# Designing a minibinder against a Knr4/Smi1-like protein

The target is a Knr4/Smi1-like domain-containing protein from Anaerotruncus sp. G3(2012).

Target sequence: MDIKSLMACIDILNGNHEIFSDGEVLGRCYRKYPGAGAAEIERISQKNQIVFAEDLKRFWMESNGLTFQSFGGTRFFSVEEVSDCLSALEGLLVKGVYPIAIFDDDTILIDGNRLGSGQYLFFGDISCLELFYPLDCSFGFFLERMIQLAGCKYWEPVPDAYVKPVSFLQD

Starting minibinder: SKRERRRRILQRKAKKIKKLKITPEQKEILFDVVALMLALQHPDDFDEEDEEFTEEERKEFIKSLQ

Predicted structure:
């Protein structure tokens, strides 16, 4: 499903039902934001020397960020919030990598150096930049799954010795 | 409570930051980014002009990073 269609689905969901999770009724409210201009996104991309994923740019043009309730809360960052995080993390984060979301205790990163693979999303704890794990997906796939699961994690992290972490800590 | 949950999360994050082999200044920066990200996760809680974190609380966390 394309990004525009996914964002339209959110509008329908907000108007139509309570979401059940873990046997409880949870009120799920998605908050959208005015879309960003393509020129603004490109300016921020160039300023930070970051290649944004195409689906991510389409998302920002439809909604410059997204907030919804999950058990711990979920925030997809605006393009400006990504820029602010990158500025603050200067010298700590591997070049080309950028945070795009917080989902409960997890930070979602895109490795902009891997966009051609279509598998460029990672999850982990921003407090431990050496231990990120692949989600093996694109941004559009991730967003679709989050909407389908009403903000519930589908990647339940039980990473162990079988799953090799990736370090995004720049030394 | 929401404030208590946020504090527990930040305590866990501070313990992890403490273990990183980075400078004290970089640890402080990273903690502030973590706190910012947590605040962005729950924007309605912080739009009320009520700071859940006092500067005294922040200083305690920063000290604990060492």
């Amino acid at each position: 499903m394309d990004i525009k269609s996914l964002m339209a689905c959110i509008d329908i969901l907000n108007g139509n039902h309570e979401i059940f999770s873990d046997g409880e009724v949870l009120g799920r409210c998605y908050r959208k934001y005015p879309g960003a201009g393509a020129a603004e996104i490109e300016r921020i991309s160039q300023k930070n020397q970051i290649v944004f994923a195409e689906d991510l740019k389409r998302f920002w043009m439809e909604s410059n960020g997204l907030t919804f309730q999950s058990f711990g809360g979920t925030r997809f960052f605006s393009v400006e919030e990504v820029s602010d995080c990158l500025s603050a993390l200067e010298g700590l984060l591997v070049k080309g990598v950028y945070p795009i979301a917080i989902f409960d205790d997890d930070t979602i990163l895109i490795d902009g150096n891997r966009l051609g693979s279509g598998q460029y999303l990672f999850f982990g704890d921003i407090s431990c930049l050496e231990l990120f794990y692949p989600l093996d997906c694109s941004f559009g796939f991730f967003l679709e799954r989050m909407i389908q699961l009403a903000g519930c994690k589908y990647w339940e992290p039980v990473p162990d010795a079988y799953v090799k972490p990736v370090s995004f800590l720049q030394d | 409570s929401k404030r208590e949950r946020r504090r527990r999360i930040l305590q866990r994050k501070a313990k992890k930051i403490k273990k990183l082999k980075i400078t004290p200044e970089q640890k402080e920066i990273l903690f502030d980014v973590v706190a910012l990200m947590l605040a962005l996760q729950h924007p309605d809680d912080f739009d009320e002009e009520d700071e859940e974190f006092t500067e005294e609380e922040r200083k305690e966390f920063i000290k604990s990073l060492q």

All structures and binding effects here are computed, and however plausible, none has been measured.

## Helix 2 and the target's glycine loop

Round 1 makes the binder edits R5Q, Q41Y and P43I, and predicted affinity decreases. Q41 hydrogen-bonds to the backbone of the target's G72, G73 and D104. Tyrosine reaches the target's T74 but keeps only the G73 bond, and the binder's H42 loses its bond to G72. These losses may contribute, though the other edits, at marginal contacts, cannot be excluded.

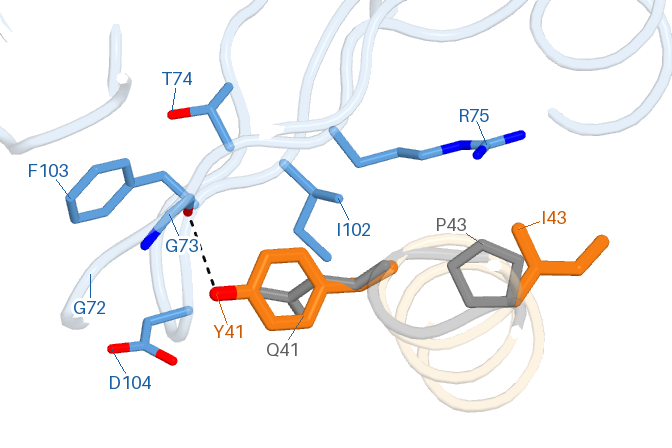
Q41Y and P43I beside the target's G72, G73, R75 and D104, with old side chains gray, new ones orange and target residues blue. Each close-up shows one of several predicted models, with close polar atoms joined by dashes; the description keeps to bonds found in a majority of the models.

Round 2 combines K13Q, Q26V, V34L and H42Y, and predicted affinity is far lower. The variant cannot be placed reliably on the target. One suspect is K13Q, since neutral glutamine cannot replace lysine's salt bridge to the target's D125.

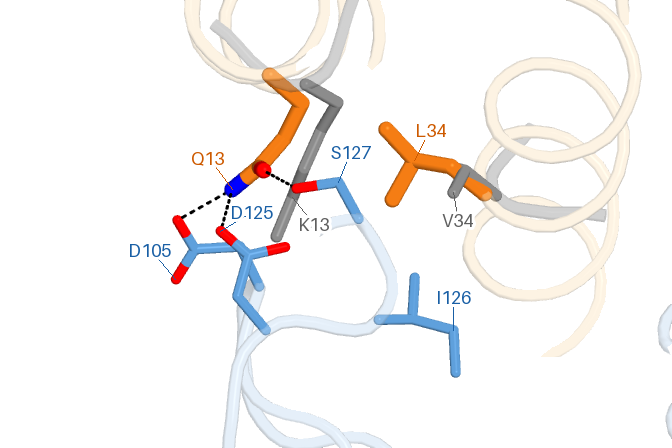
K13Q and V34L near the target's D105, D125, I126 and S127.

In round 3, R5Q, L30V and Q41E are predicted to be severely damaging. No dependable complex emerges. Glutamate at 41 would bring negative charge toward the target's D104, while valine shortens the side chain resting against the target's L92; either could matter.

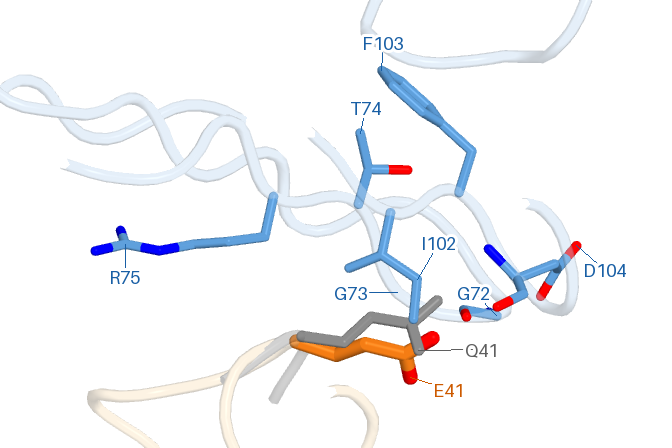
Q41E beside the target's G72, G73 and D104.

With I22A, L40I, Q41F and H42F, round 4 underperforms badly in silico. Its binding mode is uncertain. Alanine trims the side chain that meets the target's L92 and L169, and β-branched isoleucine may fit the target's F77 and E81 less well than L40 does.

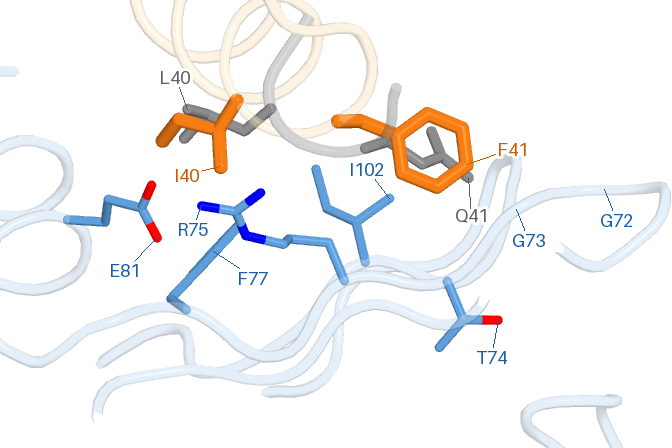
Q41F and L40I near the target's G73, R75, F77 and E81.

## The middle of helix 2

Round 5 introduces V33K and M37E, and predicted affinity decreases sharply. In the working design, V33 lies against the target's A88 and L89, and M37 sits among its F77, C85, P99, I102, T107 and I126. Charging both positions at once may be too costly on this largely nonpolar surface, but the new arrangement is unresolved.

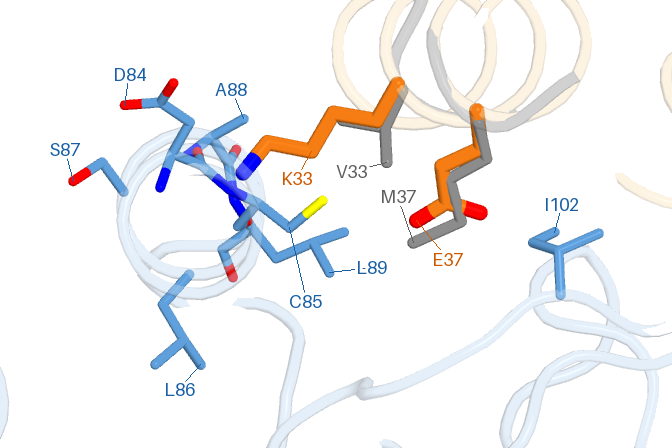
M37E and V33K laid onto the earlier design's pose, near the target's C85, A88, L89 and I102.

Predicted affinity is also much lower in round 6, with K16L, M37K and Q41K. Leucine cannot keep K16's salt bridge to the target's D125, and the new lysines would crowd positive charge around the target's I102. Without a trustworthy structure, these remain possibilities.

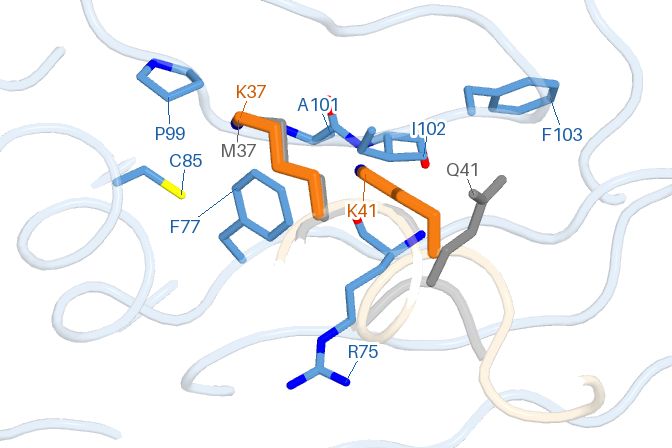
M37K and Q41K laid onto the earlier design's pose, near the target's R75, F77 and I102.

Round 7 pairs V33W with Q41H and falls far short in silico. The binder finds no convincing position. Tryptophan may be too bulky beside the target's A88 and L89, and histidine may not reproduce glutamine's backbone bonds.

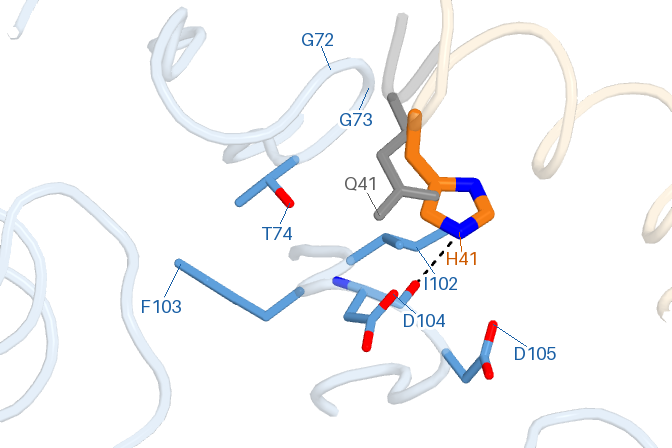
Q41H beside the target's G72, G73, I102 and D104.

The edits of round 8, L20I, M37I and Q41P, are predicted to be highly damaging. The complex is again poorly defined. Proline lacks a backbone NH and could distort the end of helix 2, while isoleucine lacks methionine's reach toward the target's F77 and P99.

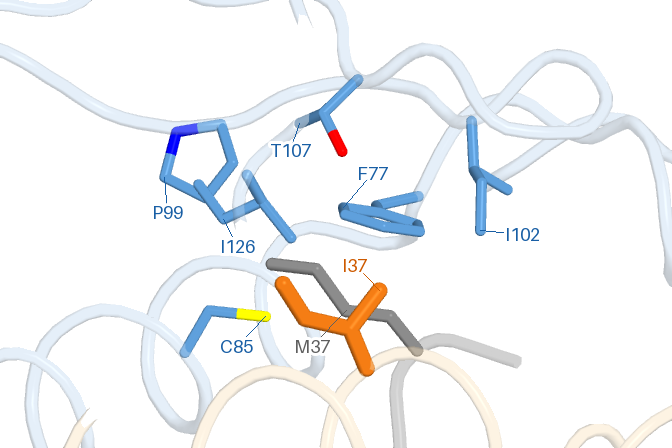
M37I among the target's F77, C85, I102 and I126.

## The loop after helix 2 and the neighbouring helix face

Round 9 makes A35V and P43E, and predicted affinity increases. Proline only grazes the target's R75, whereas glutamate forms a salt bridge with it, despite the like charge of the target's E81 nearby. The binder's H42 loses its bond to the target's G72. Position 35 makes no lasting contact before or after, so the bridge is the likelier explanation, though it is not tested alone. Both edits enter the working design.

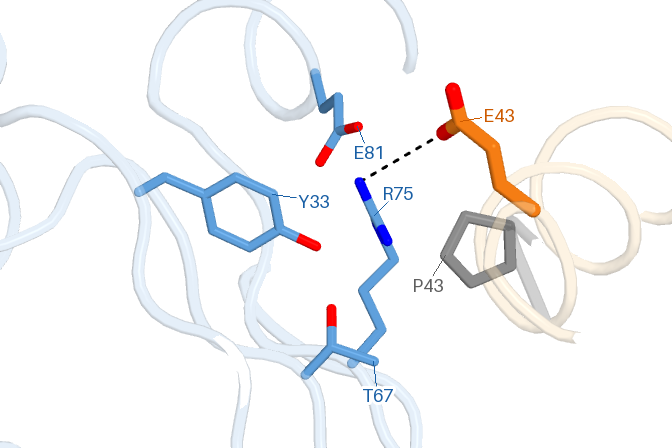
P43E near the target's R75 and E81.

In round 10, I9K and V33F are predicted to be tolerated, with no clear gain. K9 adds salt bridges to the target's D104 and D105, and F33 extends valine's footprint to the target's C85 and I126. Meanwhile the binder's M37 loses the target's P99 and I126, and L40 loses the target's F77, so gains and losses may cancel. Neither edit is kept.

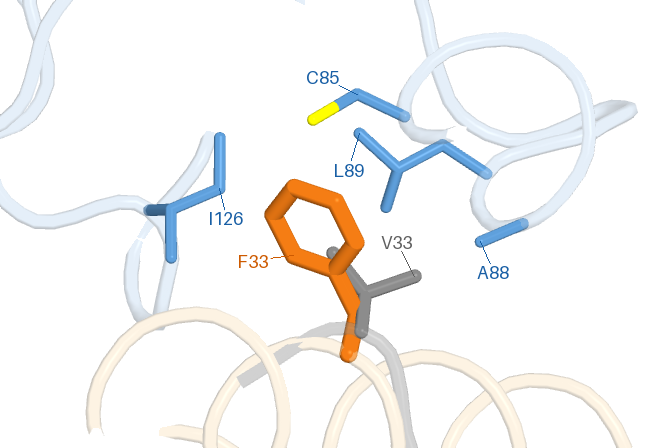
V33F against the target's C85, A88, L89 and I126.

Round 11 tries L30Y, V33P and D44P, and predicted affinity drops steeply. No credible docking remains. Proline at 33 probably disrupts helix 2, and proline at 44 cannot maintain aspartate's salt bridges to the target's R31 and R75 or its hydrogen bond to the target's Y33.

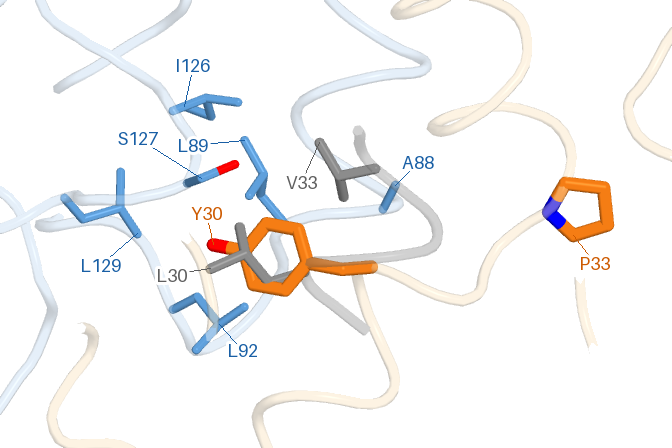
L30Y and V33P laid onto the earlier design's pose, near the target's A88, L89 and L92.

L20M, V33F and Q41L leave predicted affinity essentially unchanged in round 12, and are not retained. Position 20 shifts from the target's C128 to its L129 and L169, and F33 again reaches its C85 and I126. L41 gives up glutamine's hydrogen bonds and nestles against the target's G73, T74 and I102. Those bonds therefore look dispensable in this combination, and their loss alone is unlikely to explain the earlier results at 41.

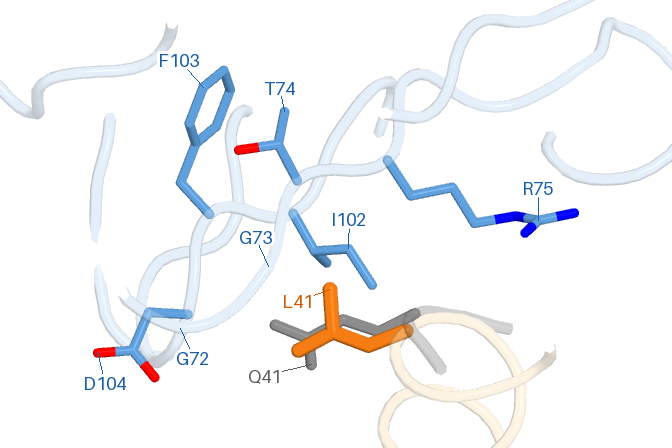
Q41L beside the target's G73, T74 and I102.

## Helix 1 and the target's acidic loops

Round 13 makes K16R and Q26L, and predicted affinity is far lower. Arginine keeps the salt bridge to the target's D125 but no longer lies against S127, which the binder's V34 now touches. Leucine meets the target's L92, as glutamine did. These modest differences do not explain so large a drop.

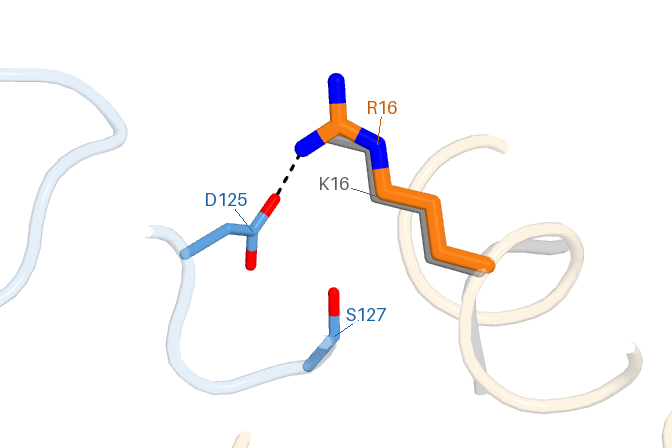
K16R beside the target's D125 and S127.

Round 14, with K13L, K16R and I29E, underperforms heavily in silico. Its placement is unreliable. Leucine removes a positive charge facing the target's D125, and glutamate puts a negative one where I29 touched the target's L92. K16R is shared with the previous round, making it a suspect too.

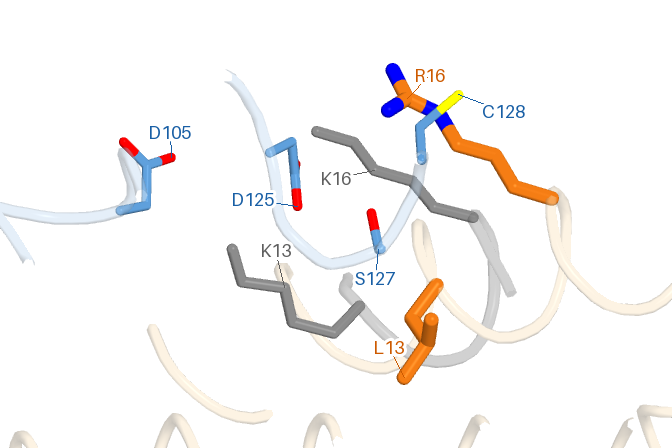
K13L and K16R near the target's D105, D125 and S127.

## Helix 2 and its flanking loops

For round 15, the edits are L20I, M37E, H42N and E43P, and predicted affinity decreases greatly. Restoring proline at 43 forfeits the salt bridge to the target's R75. The starting design docked with that proline, however, so the other edits probably share responsibility for the lack of a well-defined complex.

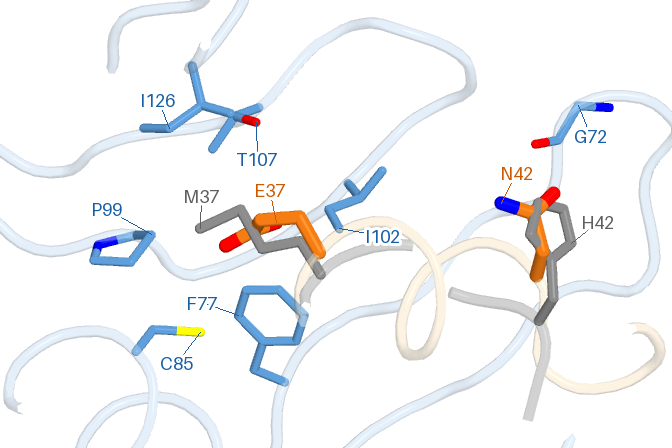
M37E and H42N laid onto the earlier design's pose, near the target's G72, I102 and T107.

Round 16 brings K16L, L30G, D44E and D47S, a set predicted to be very damaging. The interface cannot be modelled with confidence. Glycine removes the side chain touching the target's L92 and S127 and tends to loosen helices, while K16L again sacrifices a bridge to the target's D125.

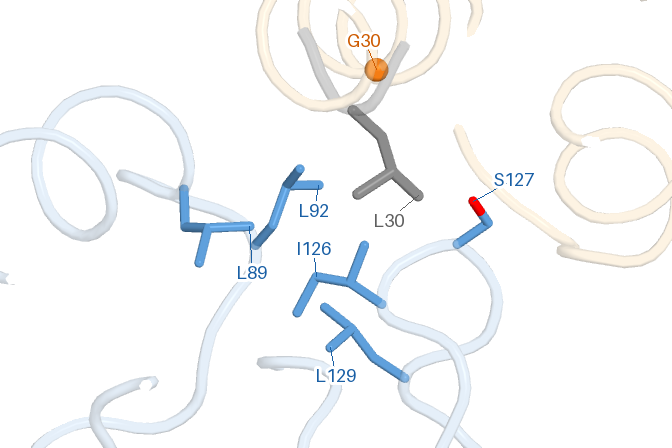
L30G near the target's L92, I126 and S127.

In round 17, L20M and M37E are predicted to be tolerated, and the working design stays as it is. M20 trades the target's C128 for L169. E37 loses methionine's contacts with the target's C85 and P99, but stays against I102 and I126 and hydrogen-bonds to T107. That polar partner may offset the cost of the charge, and M37E by itself seems insufficient to explain rounds 5 and 15.

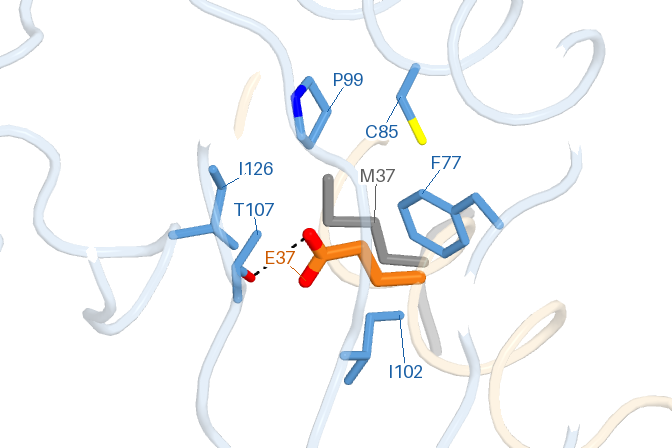
M37E among the target's I102, T107 and I126.

Round 18 combines V33F, M37E and Q41L and outperforms the working design in silico. F33 covers the target's C85, L89 and I126, E37 hydrogen-bonds to its T107, and L41 lies along its G73, T74, I102 and D104. Each edit has appeared in a neutral round, which suggests they complement one another. Phenylalanine may take over the C85 surface that methionine vacates, while leucine adds nonpolar contact next door. All three are carried forward.

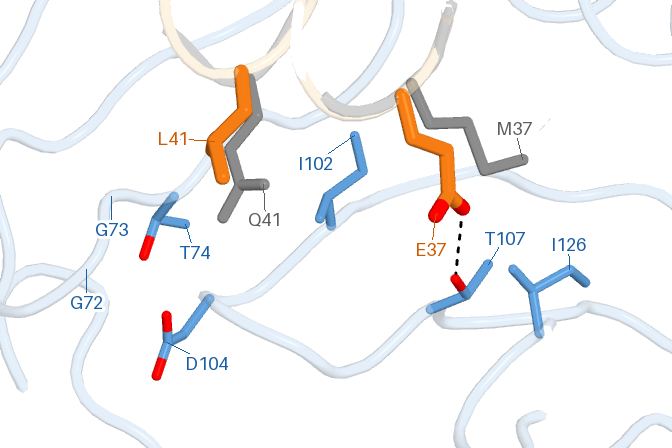
Q41L and M37E near the target's G73, T74, I102 and T107.

## Helix 1 and the loop that follows it

Round 19 makes R3K, I9K, K13R and L20M, and predicted affinity is higher. Where isoleucine only brushed the target's D105, K9 rests against it and forms a salt bridge to D104. R13 preserves lysine's links to the target's D125 and D105 backbone, and its guanidinium can donate more widely, consistent with a new hydrogen bond to S127. M20 settles against the target's L129, which the binder's L30 releases, and position 3 stays out of contact. Better pairing with the acidic loops is plausible, although I9K and L20M both appeared in neutral rounds and no edit is isolated. All four are kept.

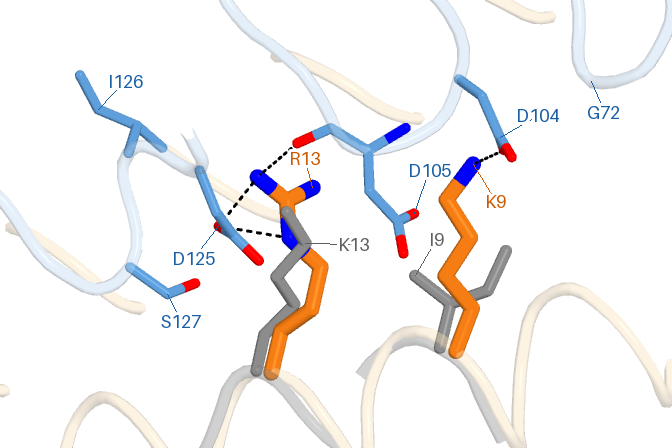
K13R and I9K near the target's D104, D105, D125 and S127.

## What this target wants from a binder

The round 19 design is the best overall, with a confidently modelled interface and a predicted affinity far higher than at the start. It carries R3K, I9K, K13R, L20M, V33F, A35V, M37E, Q41L and P43E.

Final sequence: SKKERRRRKLQRRAKKIKKMKITPEQKEILFDFVVLELALLHEDDFDEEDEEFTEEERKEFIKSLQ

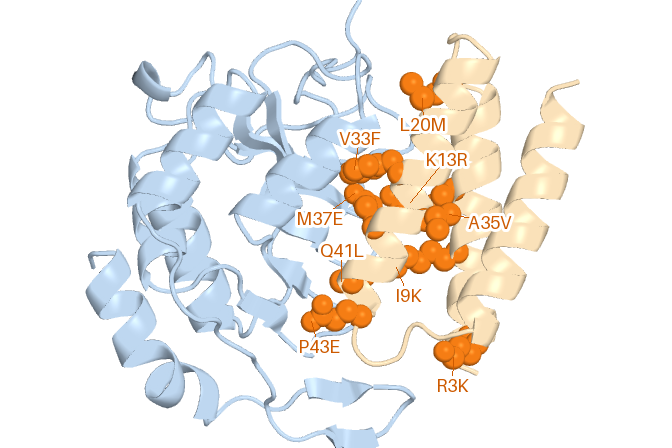
The final complex, with the target pale blue, the binder pale orange and side chains that differ from the start as orange spheres.

The predictions favor positive charge on helix 1, with K9, R13 and K16 facing the target's D104, D105 and D125. Every variant replacing K16 fares much worse, even with arginine, though always alongside other edits. After helix 2 the preferred charge reverses, with the binder's E43 and D44 meeting the target's R75 and R31.

Between these charged ends, the predictions favor mostly nonpolar side chains. The binder's M20 and I22 meet the target's L129 and L169, I29 and L30 cover its L92, and L40 lies against its F77 and E81. At the centre, F33, E37 and L41 do best as a set: an aromatic ring over the target's C85 and L89, a hydrogen-bond acceptor for its T107, and an aliphatic side chain beside its I102.

The predictions argue against proline or glycine within helix 2, removing the positive charge at 13 or 16, lysine or tryptophan at 33, and charged or aromatic residues at 41. These cautions come from combined edits, so they are firmer for the tested combinations than for any single residue.